The target is a muconolactone isomerase domain-containing protein from Actinomycetota: MLFFVRFDVTQPATVPNADLVETWKREAEAAIGAIEAGAVKHLWKVAGQRVVLAVVDLPTPEDLDRALGGLPIIREMGSGVRTEAVPIYEYTTFAEDLMGGVHGP

The starting binder is a 123-residue nanobody: QVQLVESGGGLAKPGGSLRLSCVATGTLINSYSLGWYRQAPGKDRELVAEIVGGFLKKYADSVKGRFTISRDDAKNAVYLQMSDLKSEDTAVYYCNIRRIELTSRKLERLGYWGQGTRVTVSS

In silico complex, binder last:
């Protein structure tokens, strides 16, 4: 099951910039490891913003919550991270369903 | 020095069970992806099971429903519970841990292997 995920990072007023950077280094190590293991299909840093975009492949929505809860940046700076996630699927599957006349939206 | 020590291999009959253990020293496994691989004579080493991100378990199609990977962080150990063993499961089984490390100048891929434990399944 694919999810599109957006992470917005806000540095909390109580967190020094050096601590944010160290946490984000650990986050990057975990994220690149997840790419190489095939759980993260795409990962992008938005230029000029503290925003990361991902496409992740996980079996269930609860697996997504478990994965997010295990991320270094969430564990260490959760109050400074806003996460949005939506389930997605292949557009060609949607297009094929339209030919069958069975797809609602 | 990081070391991985496998144990629990041996001889089993078809339909039997074995439990492989891998204990790590010199590092904590909690920041690593954990895996079991196997190599049969004359064949390439293949992935059997892995834990990604501490929770996501993945299995080779040939072992799904028969093998279970698990971890115990308190014991710094990785396990492979093997059930319903078949002759095609005969191989040397290797423990592996790996992670990404960011250095000041480059991304490094860290990985460590055990020496292996032999599993033989025969009647």

The site is mostly helical. The binder's CDR3 loop lies against target Lys25, Glu29, Ile32 and Glu36, while CDR2 covers a nonpolar patch of target Ala37, Leu58, Pro59 and Ala67. Numbering is sequential along each chain, with no antibody scheme. Every structure and outcome here is computed rather than measured. Each candidate is built from, and compared with, the baseline, the best design so far.

## Two rings in CDR3

Would the binder bind better or worse after R99Y/I100H? Worse, according to the prediction. Binder Ile100 packs against target Glu29 and Ile32, while binder Arg99 just grazes that glutamate. Giving up a hydrocarbon side chain and a complementary charge could both hurt, but the candidate has no reliable pose to inspect.

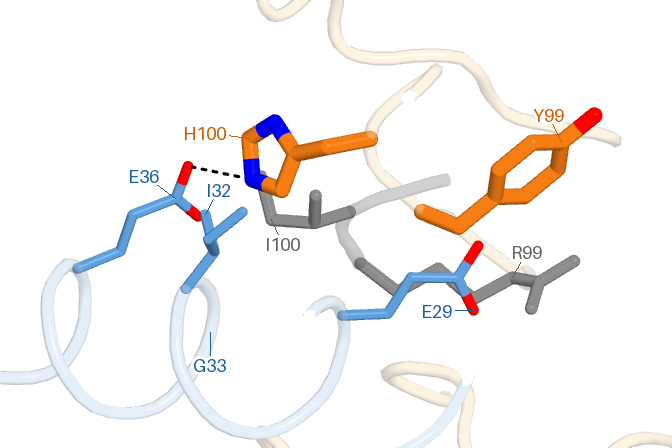
I100H and R99Y beside target Glu29, Ile32 and Glu36, with old side chains gray, new ones orange and target residues blue. Dashes in these pictures mark polar contacts in a single prediction; the text counts only contacts that most of the models share.

## An isomer and a leucine

Does the L56I/E101L variant bind the target more tightly than the baseline? Yes, it is predicted to. In CDR2, Leu56 rests on target Leu58 and Pro59, whereas isoleucine, branching nearer its backbone, meets target Ala39, Leu58 and Ala67. Binder Val52 also picks up target Ala34. Position 101 only brushes target Glu29 either way, though removing its acid may ease repulsion. Both mutations carry forward.

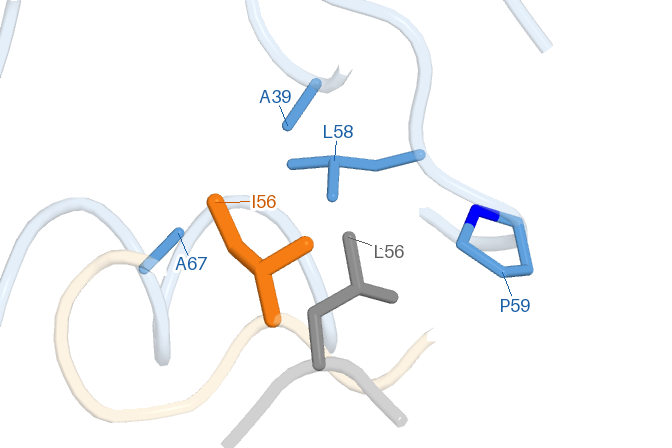
L56I among target Ala39, Leu58, Pro59 and Ala67.

## Tryptophan and tyrosine

Should we worry that F55W/L102Y might wreck binding? Yes, binding is predicted to worsen sharply. Binder Phe55 skims target Arg66 and Ala67, and binder Leu102 both packs against target Glu29 and hydrogen-bonds to it through its own backbone. The larger side chains may not fit, but without a dependable pose that is a guess.

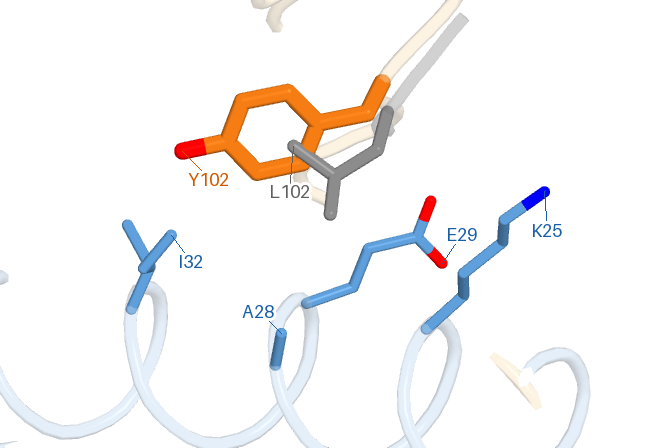
L102Y near target Lys25, Ala28, Glu29 and Ile32.

## Positive charges in CDR3

Is binding better or worse with R99K/L102R? Far worse, as modelled, and no convincing pose emerges. In this baseline, binder Arg99 forms a salt bridge with target Glu29, which binder Leu102 also lies against. Adding positive charge near an acid sounds attractive, but lysine may not reproduce arginine's geometry, and position 102 may need leucine's compact, nonpolar shape.

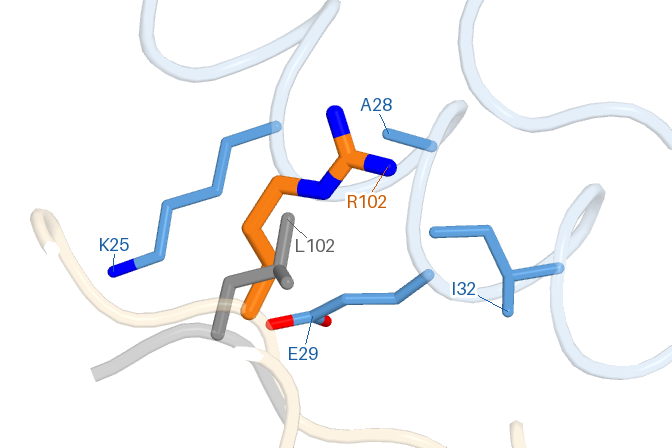
L102R, laid onto the earlier design's pose, with target Lys25, Ala28, Glu29 and Ile32.

## Neighboring hydrophobic swaps

Does I100L/L101F tighten the binder's hold? No, predicted binding is much weaker. Binder Ile100 sits against target Glu29 and Ile32, with binder Leu101 at the fringe of the glutamate. Both stay hydrophobic, which hints that shape matters, though the candidate's placement is too uncertain to show how.

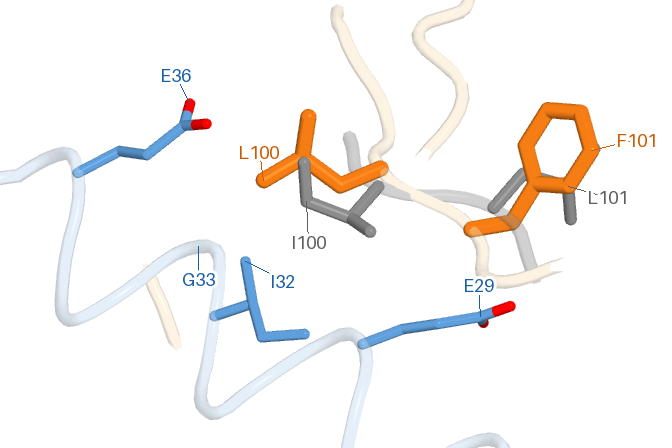
I100L and L101F alongside target Glu29, Ile32 and Glu36.

## An amide and two branched side chains

Is S33N/I100V/L107I a threat to binding? No, it is expected to enhance it. In CDR1, Ser33 has no steady contact, but the longer Asn33 hydrogen-bonds to the backbone of target Gly33. Binder Val100 keeps isoleucine's contacts with target Glu29 and Ile32, while position 107 loosens against the latter. The new bond is a plausible cause, and all three mutations join the baseline.

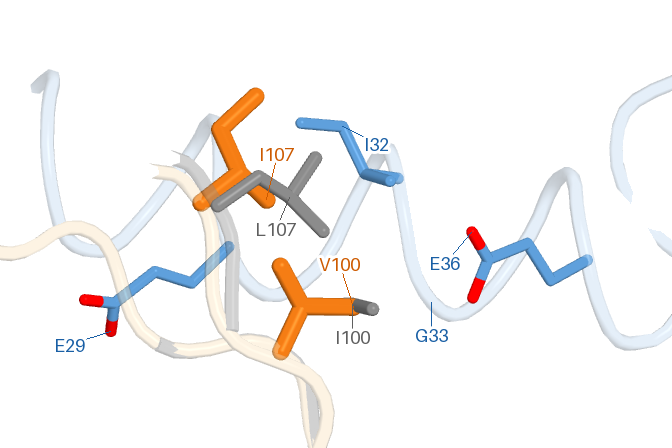
I100V and L107I with target Glu29, Ile32, Gly33 and Glu36.

## A pair in CDR1

Would the binder bind better or worse after N30G/S31D? Neither, it is predicted to be similar. These binder positions make no lasting contact before or after, which probably explains their tolerance. The baseline stays as it is.

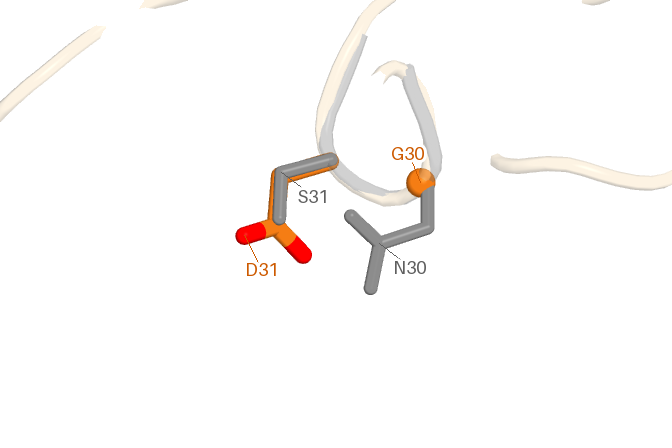
N30G and S31D, with no target residue close enough to draw.

## Valine and leucine in CDR3

Does the L101V/R109L variant bind more tightly? No, computed binding is weaker. Binder Leu109 still packs against target Glu36 but cannot keep arginine's salt bridge, and binder Lys58 loses its hydrogen bond to the backbone of target Ala37. Binder Arg98 takes over the bridge and binder Val100 gains target Gly33, apparently without making up the difference. Position 101 remains peripheral.

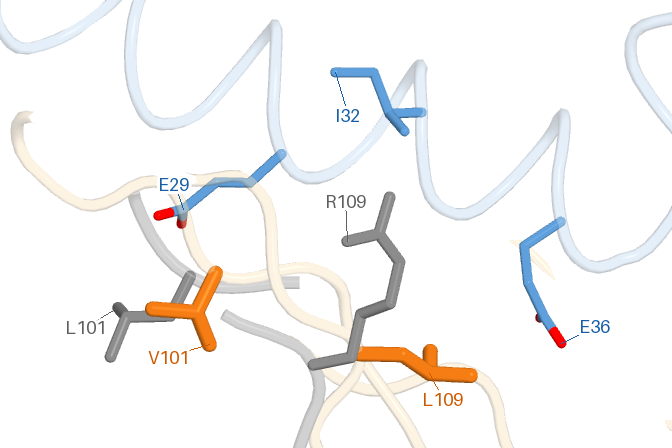
R109L and L101V near target Glu29, Ile32 and Glu36.

## A proline and two small swaps

Could G53P/T103S/L110V damage binding? Yes, the prediction is worse. Binder Gly53 grazes target Gly70, proline makes no steady contact, and positions 103 and 110 stay off the interface. Elsewhere, binder Val52, Phe55 and Arg109 lose their packing against target Ala37, Gly70 and Glu36, respectively. Proline's constrained backbone may be reshaping CDR2.

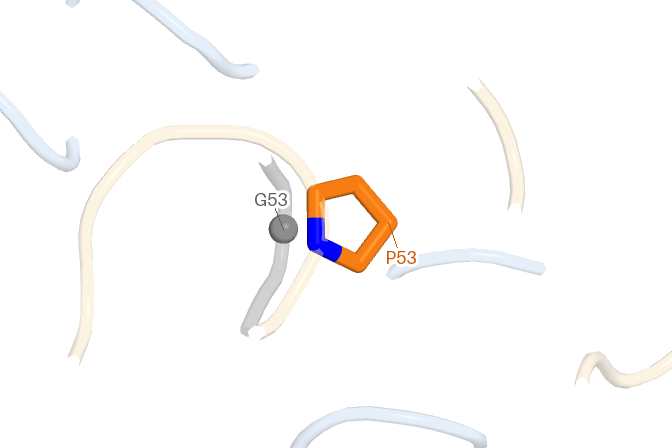
G53P, with no target residue near enough to show.

## Methionines in CDR2

Does the binder fare better or worse after V52M/F55M/L101V? Worse, in the model. Binder position 52 shifts from target Ala34 and Ala37 to Ala37 and Ala39. Binder Phe55 now rests on target Arg66 and Gly70, which methionine only skims, and position 101 still just brushes target Glu29. Flexible methionines may settle less snugly on this surface.

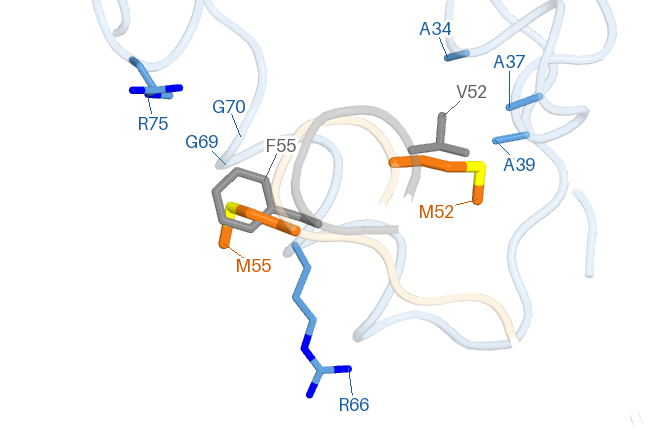
V52M and F55M with target Ala34, Ala37, Ala39, Arg66 and Gly70.

## An isoleucine and two tyrosines

Is F55I/I56Y/L102Y a tighter binder than the baseline? No, it is predicted to be far weaker. Binder Ile55 keeps phenylalanine's partners, and binder Tyr56 adds target Pro59 and Asp63 to Leu58 and Ala67. Binder Tyr102 holds on to target Glu29 while trading target Lys25 for Ala28 and Ile32, and binder Val100 loses the glutamate. Crowding is possible, but the contacts do not explain so large a drop.

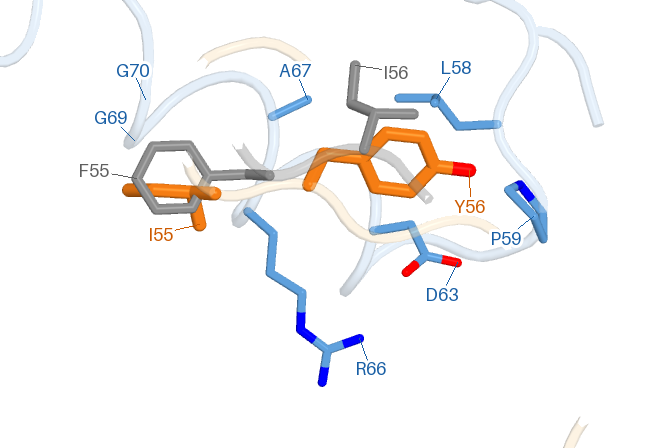
I56Y and F55I beside target Leu58, Pro59, Asp63, Arg66, Ala67 and Gly70.

## Serine and leucine

Is there reason to worry about G53S/R99L? Yes, binding is expected to weaken. Binder Leu99 gives up arginine's salt bridge to target Glu29 and finds no steady partner. Binder Ser53 swaps glycine's glancing contact with target Gly70 for equally light ones with Ala30 and Ala34. Although binder Lys58 gains target Ala39, the lost charge pair may outweigh it.

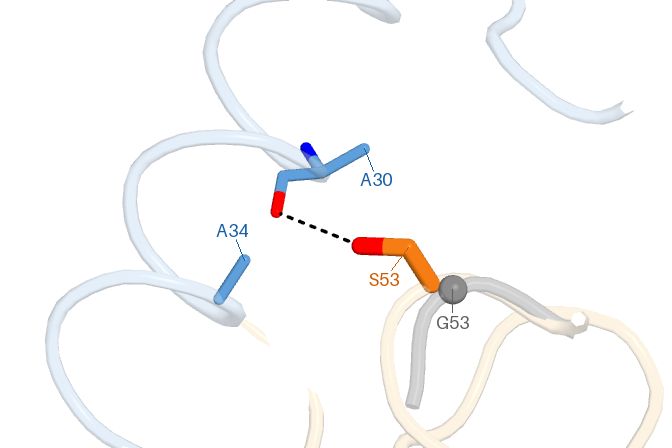
G53S next to target Ala30 and Ala34.

## Serine and phenylalanine

Would binding improve or decline with N33S/K58F? It is predicted to decline. Binder Asn33 and Lys58 hydrogen-bond to the target backbone at Gly33 and Ala37, respectively, and both bonds disappear. Serine makes no steady contact, and phenylalanine's packing against target Ala39 seems too little compensation.

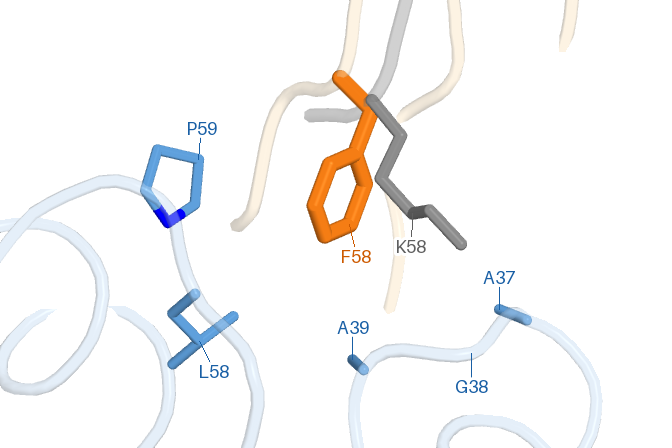
K58F among target Ala37, Ala39, Leu58 and Pro59.

## Across CDR1 and CDR2

Does N33H/G53Y/F55L grip the target more tightly? No, modelled binding is weaker. Binder His33 loses asparagine's bond to target Gly33 and only brushes target Ala37. Binder Tyr53 leaves target Gly70 for Ala30, while binder Leu55 retains just a light touch on target Arg66. The added tyrosine packing apparently cannot offset the losses.

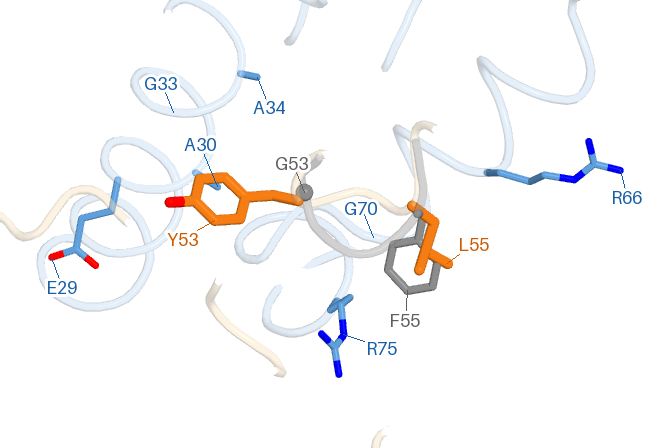
G53Y and F55L with target Ala30, Ala34, Arg66 and Gly70.

## Isoleucine and tyrosine in CDR2

Should we fear for binding with F55I/K58Y? No, it is predicted to improve. Binder Tyr58 replaces lysine's bond to target Ala37 with one to the backbone of target Asp57, and packs against target Ala39 and Pro59. Binder Ile55 keeps target Arg66 but not Gly70, while binder Ile56 gains target Pro59, Asp63 and Arg66. Tyrosine's ring and hydroxyl may suit this mix of nonpolar surface and exposed backbone, though its effect is not isolated. Both mutations are kept.

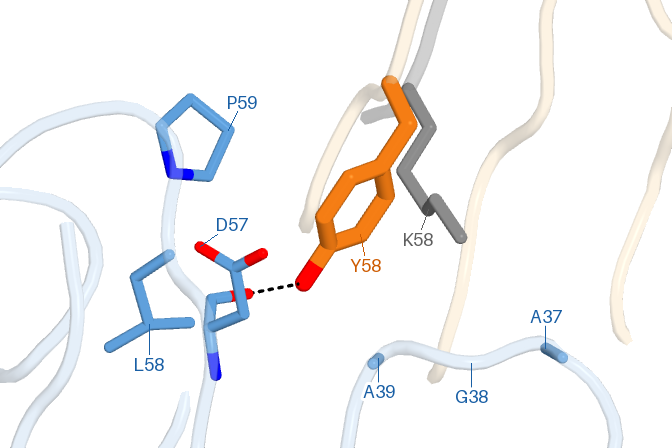
K58Y beside target Ala37, Ala39, Asp57 and Pro59.

## Larger side chains at 33 and 100

Would the binder do better or worse with N33W/V100I? Much worse, by prediction. Binder Trp33 lies against target Gly33, Ala34 and Ala37 but loses asparagine's hydrogen bond. Binder Val52 loses target Ala34, and binder Ile56 loses target Pro59. Since Ile100 matches valine's contacts and appears in earlier baselines, the bulky tryptophan is the likelier cause.

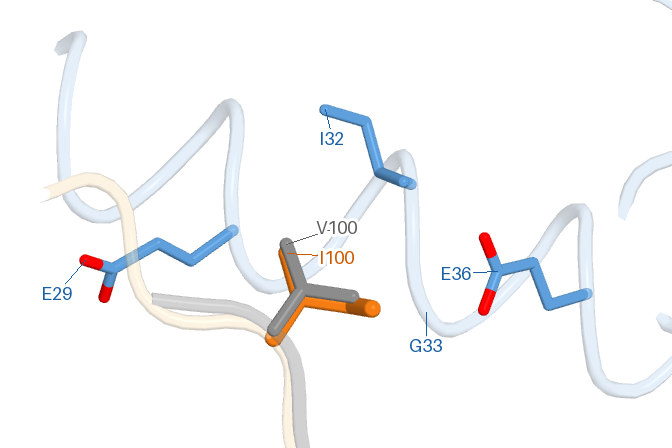
V100I near target Glu29, Ile32, Gly33 and Glu36.

## Revisiting 56 and 102

Does the I56L/L102Y variant bind more tightly than the baseline? No, computed binding is far weaker. Binder Leu56 keeps target Leu58, Asp63 and Ala67 but drops Pro59 and Arg66. Binder Tyr102 retains its interactions with target Glu29 and adds Ala28. Every candidate carrying L102Y falls steeply, which casts suspicion on it, although it never appears alone.

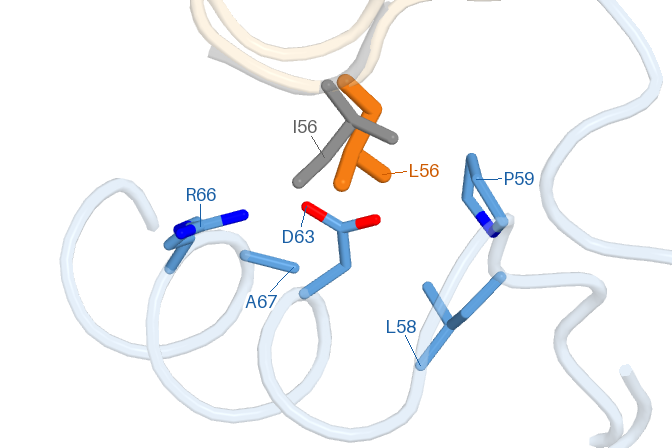
I56L among target Leu58, Pro59, Asp63, Arg66 and Ala67.

## A ring and two charges

Might V52F/Y58D/L101K wreck binding? Yes, a large loss is predicted. Binder Asp58 loses all of tyrosine's contacts, perhaps because it is short and shares the charge of target Asp57. Binder Phe52 trades target Ala34 for Ala39 and Leu58, and binder Ile56 loses target Pro59. Binder Lys101, like leucine, merely grazes target Glu29.

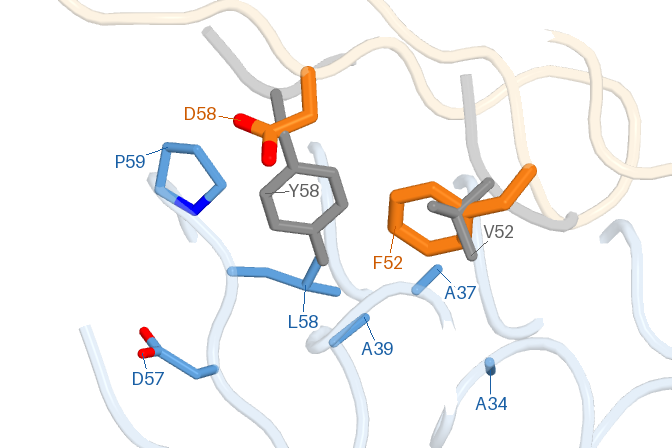
V52F and Y58D with target Ala34, Ala37, Ala39, Asp57, Leu58 and Pro59.

## What the target wants

The best design carries S33N/F55I/L56I/K58Y/I100V/E101L/L107I. Its interface is modelled with confidence, and it is predicted to bind far better than the starting nanobody.

Its sequence is: QVQLVESGGGLAKPGGSLRLSCVATGTLINSYNLGWYRQAPGKDRELVAEIVGGIIKYYADSVKGRFTISRDDAKNAVYLQMSDLKSEDTAVYYCNIRRVLLTSRKIERLGYWGQGTRVTVSS

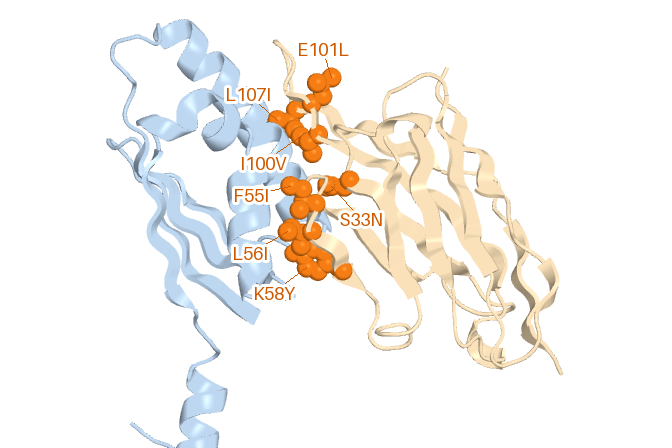
The whole final complex, with the target pale blue, the binder pale orange and side chains that differ from the start as orange spheres.

Along the target helix bearing Glu29 and Glu36, the predictions favor a salt bridge to each acid, from binder Arg99 and Arg109. They also favor compact hydrophobic side chains at binder Val100 and Leu102, a backbone hydrogen bond from the latter to target Glu29, and a small amide, binder Asn33, to reach the backbone of target Gly33.

In CDR2, they favor Val52 against the target's alanines, branched Ile56 in the patch between target Leu58 and Ala67, and isoleucine or phenylalanine at 55 against target Arg66. Binder position 58 does best with a side chain that can hydrogen-bond to the target backbone, and tyrosine adds packing as well.

Because the mutations come in groups, individual preferences remain inferences. Still, the predictions argue against bulky replacements at binder positions 33, 52 and 102, against replacing binder Gly53, and against giving up a salt bridge or hydrogen bond for packing alone.